# Designing a minibinder against Methanolobus fructokinase

The target is fructokinase from Methanolobus.

Target sequence: MNRVFAISETFYDILIVKGKPIAACPGGSMLNCSVSLGRAGIPVSFISEFAHDKVGDMIHDLLVENNVATKHLFRFHGNSPLALAFLDHRNEATYQFYDEFPQERLIIEIPDFASDDIVMFGSILSVTKETRKELESIIHAAKDAGSTIIYDPNFRRSQLPLLHDIKPMIMKNISYSDIVRASHEDMRMIHGCSNAEEAYGFVLENGCDHLMYTTSSEGVHLKTPLLSKYYKVPTIETVSTVGAGDNFDAGLAYMLYSKGINSINSVSESNWDEIIRMATDFASHVCMSTDNYISNTFASGLKKIEH

Starting binder sequence: GMSERERLIEEAASLLEIIEILSEGIRNLDFDDDNEEELDLLFEALKNANARLAEVKARLTEEEREEAERRAEERMR

The two are predicted to dock like this:
């Protein structure tokens, strides 16, 4: 029996255009992934932290409403983190973060992981110094149990000034991972990679031999010890790319769960083809809307994959 | 004159300024074919600045690193 655990930061995002707030919603890389998985009927737990405040209650309710388990959330006293996203004329966001984290961070009961569990982590939390020990305790527990570890750096342009401090943690995260899923933009910012071969070289050097390298609207490069394969992404009418990577991750986890895969080294080429197709479908669906996760209509149209 | 410790702190502060300028330049460009050559130059410069900063910071104490950060922030207003 597979379970999926998704680990990242949670911020309440407020989108500001020309000085006006025009939208607000819970945000976080693996929060989006978790909601999509919960809608798809996957037993998923979200591991994160936010406060016992009105914002935190809204985030918690969103998770519960979408069948995401909340047992491993750390709900602290205080105010939940906020992220102000200021969009410029090119729809590029500049972020300003407002947070008041307690001294003790990410205080959760570590799950009793199993070898058929899938553990996904990444984004800002994966490179946050203040939670590093707590995060590594969780990841080590998962590794000791033989769980499949998936790392999504989800590196933000706003983190570029801090890369010198962040990169050692990224390299260590890669070393924990069975699969790294990263965009061309991630790898260019983190290590100056210009293509999938250079990105795979960096990931290999740091101890992971499975890379899914996504190139926006063009395609996906899969690199494994046995395969080097390119998947062209169908042309779609893009509304928003927000959440595309997170939903690619959701589709990946959905397929690993649905096919009962608990060792990625045994995955056939035909199974990788199906996994990449579904991950792309999740991402594409989200790109055709303003939502950060798959719709309930899309989710109800999914059928369990027969073995 | 400037001590070795002061020179290292000052170098770190200057690198932090350079990294911020390069990061801003990258943020202002679309990742497309029209900007590919400019992005290549900016990312190469950023990679080199980050590598040098890591070397310099490894030779500094935590207090000295914080001082370099303060200087960089003050200069960038």
């Amino acid at each position: 029996m597979n379970r999926v655990f998704a680990i990242s930061e949670t911020f309440y995002d407020i989108l500001i255009v020309k000085g006006k707030p025009i939208a607000a919603c819970p945000g976080g890389s693996m929060l989006n992934c978790s909601v999509s998985l919960g809608r798809a009927g996957i037993p998923v737990s979200f591991i994160s932290e936010f406060a016992h405040d009105k914002v935190g209650d809204m985030i918690h309710d969103l998770l519960v409403e979408n069948n995401v388990a909340t047992k491993h959330l750390f709900r602290f006293h205080g105010n939940s983190p906020l992220a102000l996203a200021f969009l410029d004329h090119r729809n590029e966001a500049t972020y300003q973060f407002y947070d008041e984290f307690p001294q003790e961070r990410l205080i959760i009961e570590i799950p009793d992981f199993a070898s058929d569990d899938i553990v996904m982590f990444g984004s800002i939390l994966s490179v946050t110094k203040e939670t590093r020990k707590e995060l590594e305790s969780i990841i080590h527990a998962a590794k000791d149990a033989g769980s499949t570890i998936i790392y999504d750096p989800n590196f933000r342009r706003s983190q570029l000034p801090l890369l010198h401090d962040i990169k050692p943690m990224i390299m260590k995260n890669i070393s924990y991972s069975d699969i790294v899923r990263a965009s061309h933009e991630d790898m260019r910012m983190i290590h100056g990679c210009s293509n999938a071969e250079e990105a795979y070289g960096f990931v290999l050097e740091n101890g992971c031999d499975h890379l899914m390298y996504t190139t926006s609207s063009e395609g996906v490069h899969l690199k494994t010890p046995l395969l080097s394969k390119y998947y062209k992404v169908p042309t779609i009418e893009t509304v928003s790319t927000v959440g595309a990577g997170d939903n690619f991750d959701a589709g990946l986890a959905y397929m690993l769960y649905s096919k009962g895969i608990n060792s990625i080294n045994s995955v056939s080429e035909s199974n990788w083809d199906e996994i990449i197709r579904m991950a792309t479908d999740f991402a594409s669906h989200v790109c055709m809307s303003t939502d950060n996760y798959i719709s309930n209509t899309f989710a109800s149209g999914l059928k369990k994959i027969e073995h | 004159g400037m001590s070795e410790r002061e020179r290292l702190i000052e170098e770190a502060a200057s690198l932090l300024e350079i990294i911020e300028i390069l990061s801003e330049g990258i943020r202002n460009l679309d990742f497309d074919d029209d900007n590919e050559e400019e992005l290549d130059l900016l990312f190469e410069a950023l990679k080199n600045a980050n590598a040098r900063l890591a070397e310099v910071k490894a030779r500094l104490t935590e207090e000295e690193r914080e001082e370099a950060e303060r200087r960089a922030e003050e200069r960038m207003r």

Every structure and outcome here is a computed prediction, with no laboratory measurement of affinity behind it.

## Mutant 1: leucine 46 to valine

What happens when leucine 46, in the binder's second helix, becomes valine?

Result: The mutant scores below the starting design, which remains the incumbent. The model cannot place either version on the target with confidence, so no contacts explain the drop. Valine is shorter than leucine and less suited to a helix, and either property might matter.

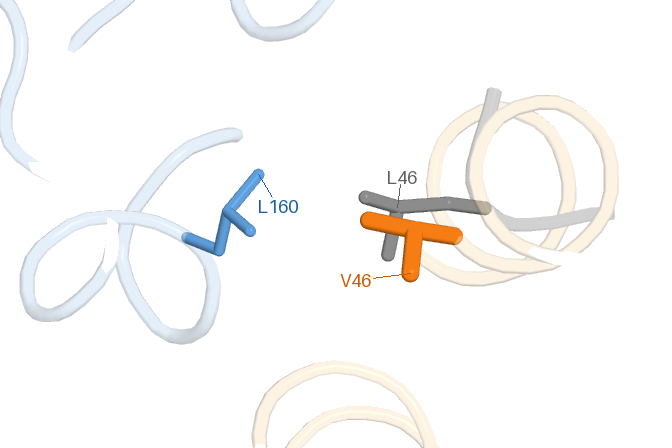
Leucine 46 to valine near the target's Leu160, with the old side chain gray, the new one orange and target residues blue. Throughout, dashed lines are the polar contacts of just the one model drawn; the text counts only contacts that most of the models share.

## Mutant 2: arginine 27 to proline

How does the design respond to arginine 27 to proline, in its first helix?

Result: This substitution is expected to hurt and is dropped. Docking is uncertain both before and after. Proline lacks the backbone amide hydrogen used in helical hydrogen bonds, so it may distort this part of the binder.

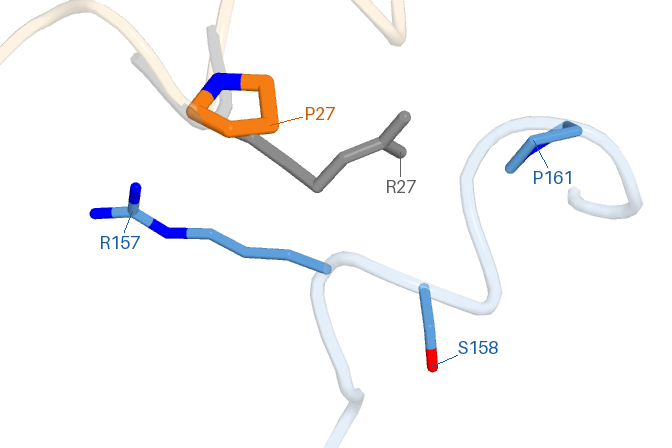
Arginine 27 to proline, with the target's Arg157, Ser158 and Pro161.

## Mutant 3: glutamate 36 to alanine

What is the effect of glutamate 36 to alanine, which removes a negative charge from the second helix?

Result: The change is predicted to be tolerated, with no real gain, so the incumbent stays. Neither version has a reliable position on the target, and the outcome says little about what this glutamate could do in a settled interface.

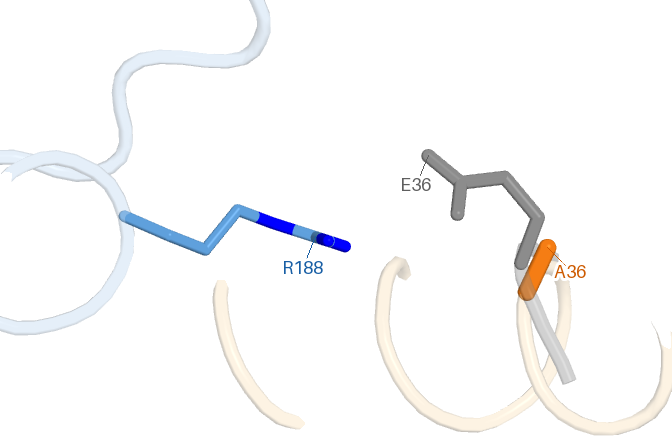
Glutamate 36 to alanine, with the target's Arg188.

## Mutant 4: leucine 29 to arginine

How does leucine 29 to arginine fare in the loop after the first helix?

Result: It scores about level with the incumbent and is not kept. Where the starting design has no dependable contacts, the backbone of the binder's Arg29 forms a hydrogen bond to the target's Arg157. That bond need not depend on an arginine side chain, and it brings no clear advantage.

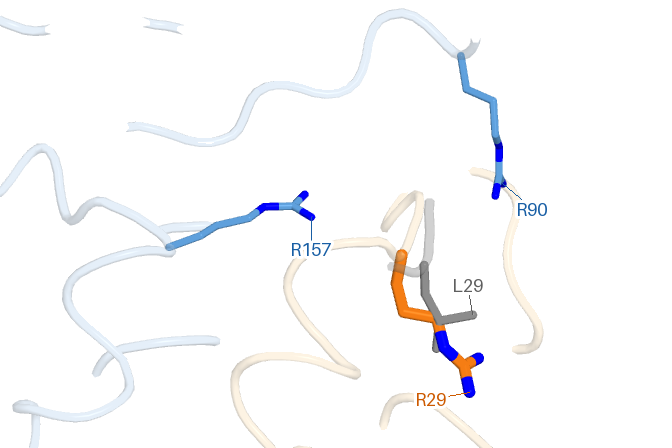
Leucine 29 to arginine, with the target's Arg90 and Arg157.

## Mutant 5: leucine 53 to proline

What follows from leucine 53 to proline, within the second helix?

Result: The mutant is a poorer predicted binder and is set aside. Its placement remains uncertain, so there are no contacts to compare. A kink in the helix is a plausible cause, as is the loss of leucine's hydrophobic surface.

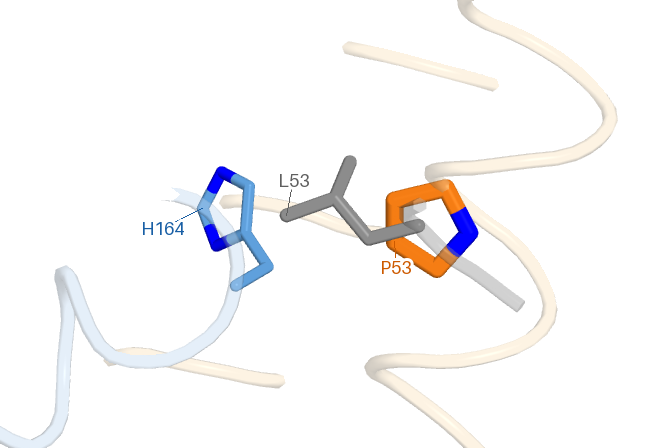
Leucine 53 to proline, with the target's His164.

## Mutant 6: isoleucine 26 to valine and phenylalanine 31 to leucine

What do isoleucine 26 to valine, in the first helix, and phenylalanine 31 to leucine, in the following loop, do together?

Result: By the model, this mutant is less likely to bind, and neither substitution is retained. Both shrink a hydrophobic side chain, which could weaken packing. However, neither design docks convincingly, and this comparison cannot divide the blame.

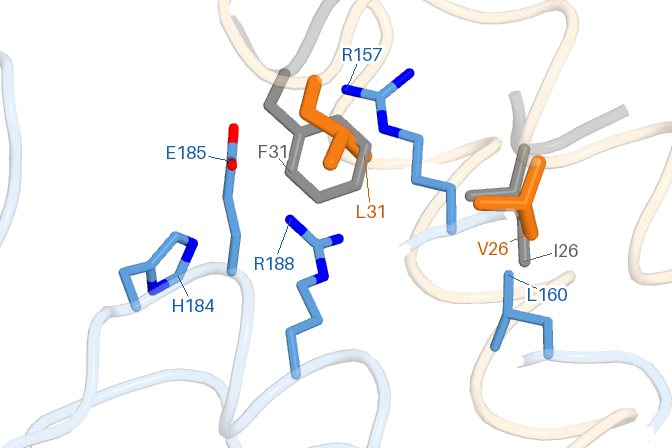
Isoleucine 26 to valine and phenylalanine 31 to leucine, with the target's Arg157, Leu160, His184, Glu185 and Arg188.

## Mutant 7: leucine 46 to tyrosine

What happens when leucine 46, in the second helix, becomes tyrosine?

Result: The mutant scores far above the starting design and becomes the incumbent. The model now places the binder confidently. Its Tyr46 packs against the target's Leu160 and Leu163 and forms a hydrogen bond to the backbone of Leu160.

Tyrosine offers a broad ring to cover hydrophobic side chains and a hydroxyl to pair with an exposed backbone group. This combination probably anchors the binder. Neither leucine nor the still shorter valine has that reach or that polar tip.

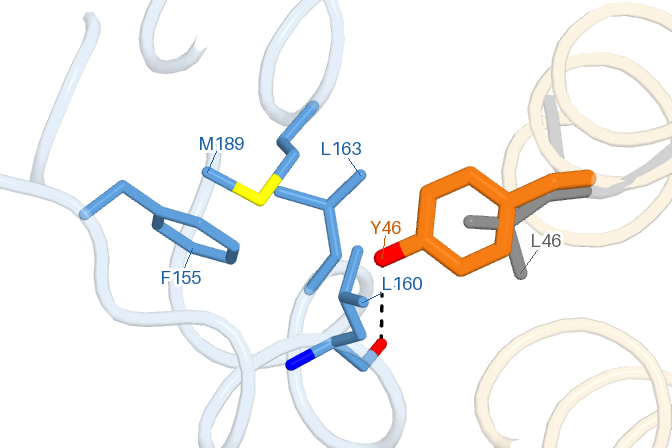
Leucine 46 to tyrosine, with the target's Phe155, Leu160, Leu163 and Met189.

## Mutant 8: aspartate 30 to glutamate

What comes of aspartate 30 to glutamate, which lengthens an acidic side chain in the loop?

Result: The predicted effect is neutral, and Asp30 stays. The aspartate has no persistent contact with the target. Glutamate reaches the target's Glu92 and packs against it, but this brings like charges together. Elsewhere, the binder's Lys47 stops packing against the target's His191, and its Asn50 loses a hydrogen bond to the backbone of His164. These costs may offset the new contact.

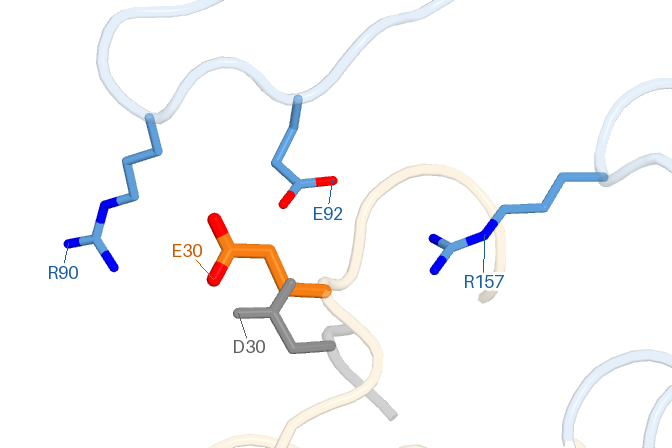
Aspartate 30 to glutamate, with the target's Arg90, Glu92 and Arg157.

## Mutant 9: isoleucine 26 to valine

How does isoleucine 26 to valine behave without the loop substitution, now that Tyr46 is present?

Result: It is predicted to be damaging, so Ile26 is retained. Both side chains touch the target's Leu160, and Val26 adds a hydrogen bond from its backbone to the target's Arg157. However, the binder's Arg27 loses its own backbone bond to Arg157, and Lys47 loses its packing and hydrogen bond with the target's His191. Removing a single methyl group may shift how the binder sits, with consequences across the interface.

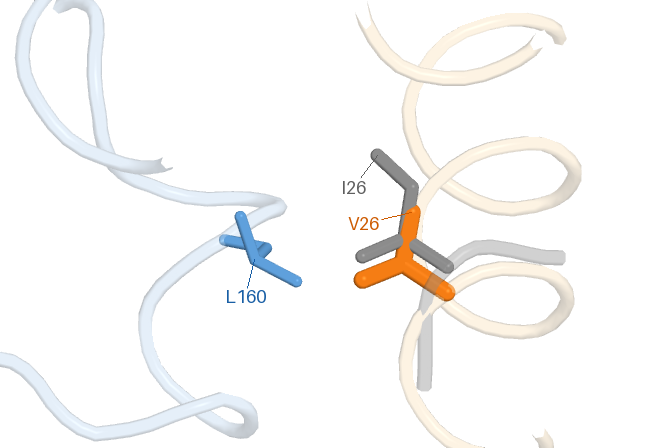
Isoleucine 26 to valine, with the target's Leu160.

## Mutant 10: lysine 47 to histidine

What does lysine 47 to histidine do, next to Tyr46 in the second helix?

Result: This mutant is a better predicted binder and takes over as the incumbent. Lysine packs against the target's His191 and bonds to its backbone. Histidine instead forms hydrogen bonds to the backbone of the target's Arg188, Met189 and Gly192, while packing against Ile190, His191 and Gly192.

These residues lie where a target helix ends, a place where backbone groups often lack partners. A compact ring that can donate and accept hydrogen bonds probably suits it better than a flexible lysine. The gain comes even though the binder's Arg27 loses its backbone bond to the target's Arg157.

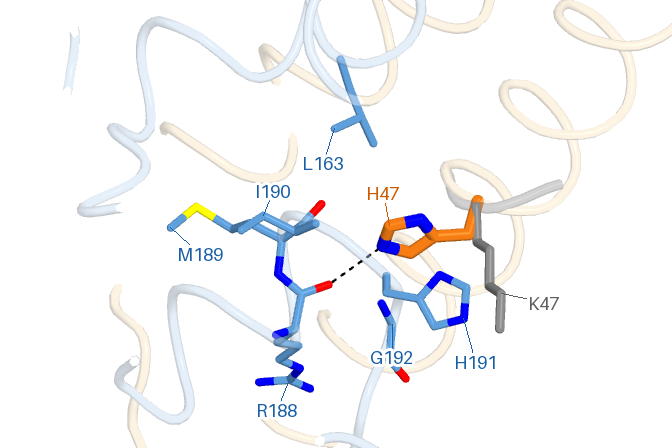
Lysine 47 to histidine, with the target's Leu163 and its stretch from Arg188 to Gly192.

## Mutant 11: glutamate 37 to proline

What is the effect of glutamate 37 to proline, near the start of the second helix?

Result: The model finds little difference, and the incumbent is unchanged. Neither residue makes a lasting contact with the target. Proline is often accommodated in a helix's first turn, which may explain why it is tolerated here but not at positions 27 and 53.

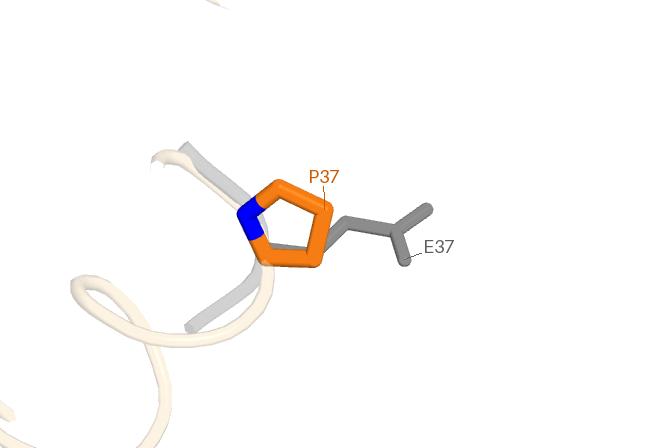
Glutamate 37 to proline, with no target residue close enough to be drawn.

## Mutant 12: arginine 27 to serine

How does the first helix respond to arginine 27 to serine?

Result: The two designs score about the same, and Arg27 stays. Arginine packs against the target's Arg157, whereas serine forms a hydrogen bond to it through the binder's backbone. The long side chain seems dispensable, which suggests that proline's earlier cost came from its effect on the backbone.

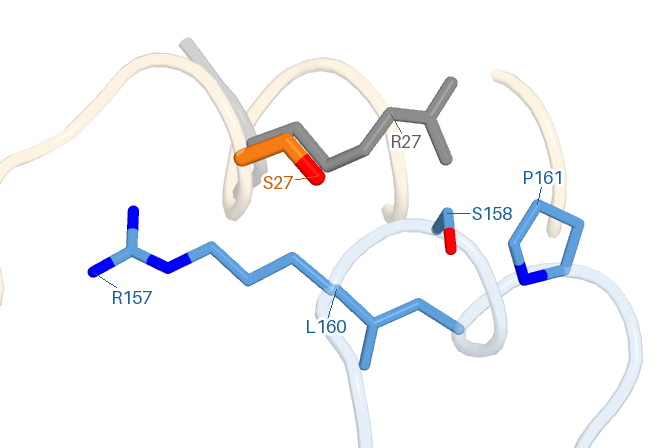
Arginine 27 to serine, with the target's Arg157, Ser158, Leu160 and Pro161.

## Mutant 13: aspartate 34 to glutamate and lysine 57 to phenylalanine

What happens with aspartate 34 to glutamate and lysine 57 to phenylalanine, at opposite ends of the second helix?

Result: The pair is predicted to be advantageous, and both substitutions enter the incumbent. Position 34 has no consistent target contact with either residue. Lys57 packs against the target's His164 and forms a salt bridge with its Asp165, while Phe57 keeps the packing and gives up the bridge.

An aromatic ring may cover histidine well enough to outweigh an exposed charge pair. Still, neither substitution is tested alone, so neither can be given the credit.

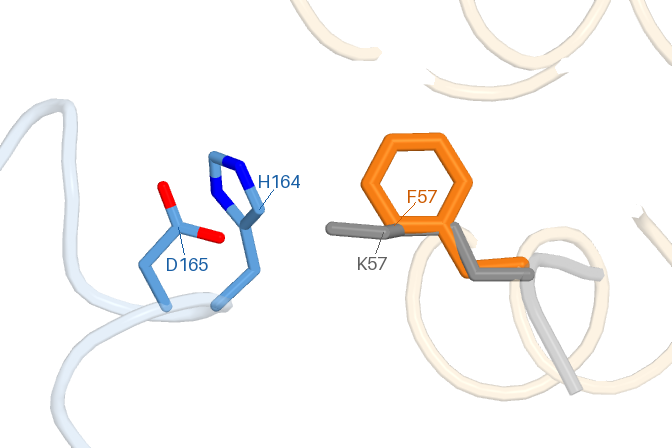
Lysine 57 to phenylalanine, with the target's His164 and Asp165.

## Mutant 14: glutamate 20 to tyrosine and arginine 65 to isoleucine

What do glutamate 20 to tyrosine, in the first helix, and arginine 65 to isoleucine, in the third, do together?

Result: They are expected neither to help nor to hurt, and are not carried forward. Tyr20 rests against the target's Pro161, as Glu20 already does, and position 65 has no stable target contact in either form. The added hydrophobic surface apparently finds no new partner, although opposing effects could be hidden within the pair.

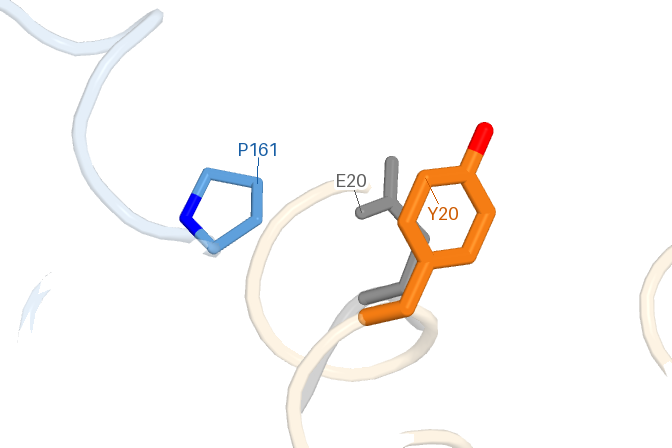
Glutamate 20 to tyrosine, with the target's Pro161.

## The final design

Mutant 13 is the best design overall. It carries aspartate 34 to glutamate, leucine 46 to tyrosine, lysine 47 to histidine and lysine 57 to phenylalanine. It scores far above the start, and its interface is modelled with confidence.

Final binder sequence: GMSERERLIEEAASLLEIIEILSEGIRNLDFDDENEEELDLLFEAYHNANARLAEVFARLTEEEREEAERRAEERMR

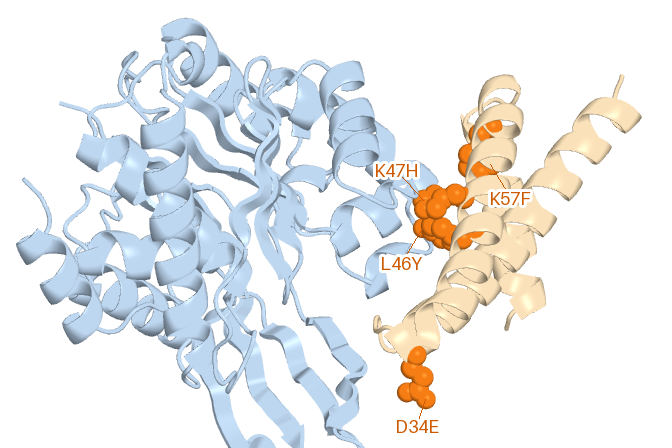
The whole final complex, with the target pale blue, the binder pale orange and the side chains that differ from the start as orange spheres.

## What this target wants from a binder

The predictions favor ring-shaped side chains that combine packing with hydrogen bonds to the target's backbone. The strongest evidence is for the binder's Tyr46, against the target's Leu160 and Leu163, followed by His47, at the helix end spanning Arg188 to Gly192. Phe57 against the target's His164 is favored only as part of a pair with Glu34.

Other modelled contacts surround these anchors, though their individual value is mostly untested. Along the binder's second helix, Phe43 lies against the target's Arg188 and Met189, Asn50 against Leu163, and Leu53 against His164. The acidic Glu36 and Asp40 form salt bridges with the target's Arg188. From the binder's first helix, Ile19, Glu20, Ser23 and Ile26 cover the target's Leu160 and Pro161, while Arg27 and the loop residues Leu29 and Phe31 meet its Arg157.

The predictions argue against valine at binder positions 26 and 46 and proline at 27 and 53. They show no benefit from extending an acid toward the target's Glu92, and the binder's Glu69 remains near the like-charged Asp165 of the target, a possible weakness that no mutant tests.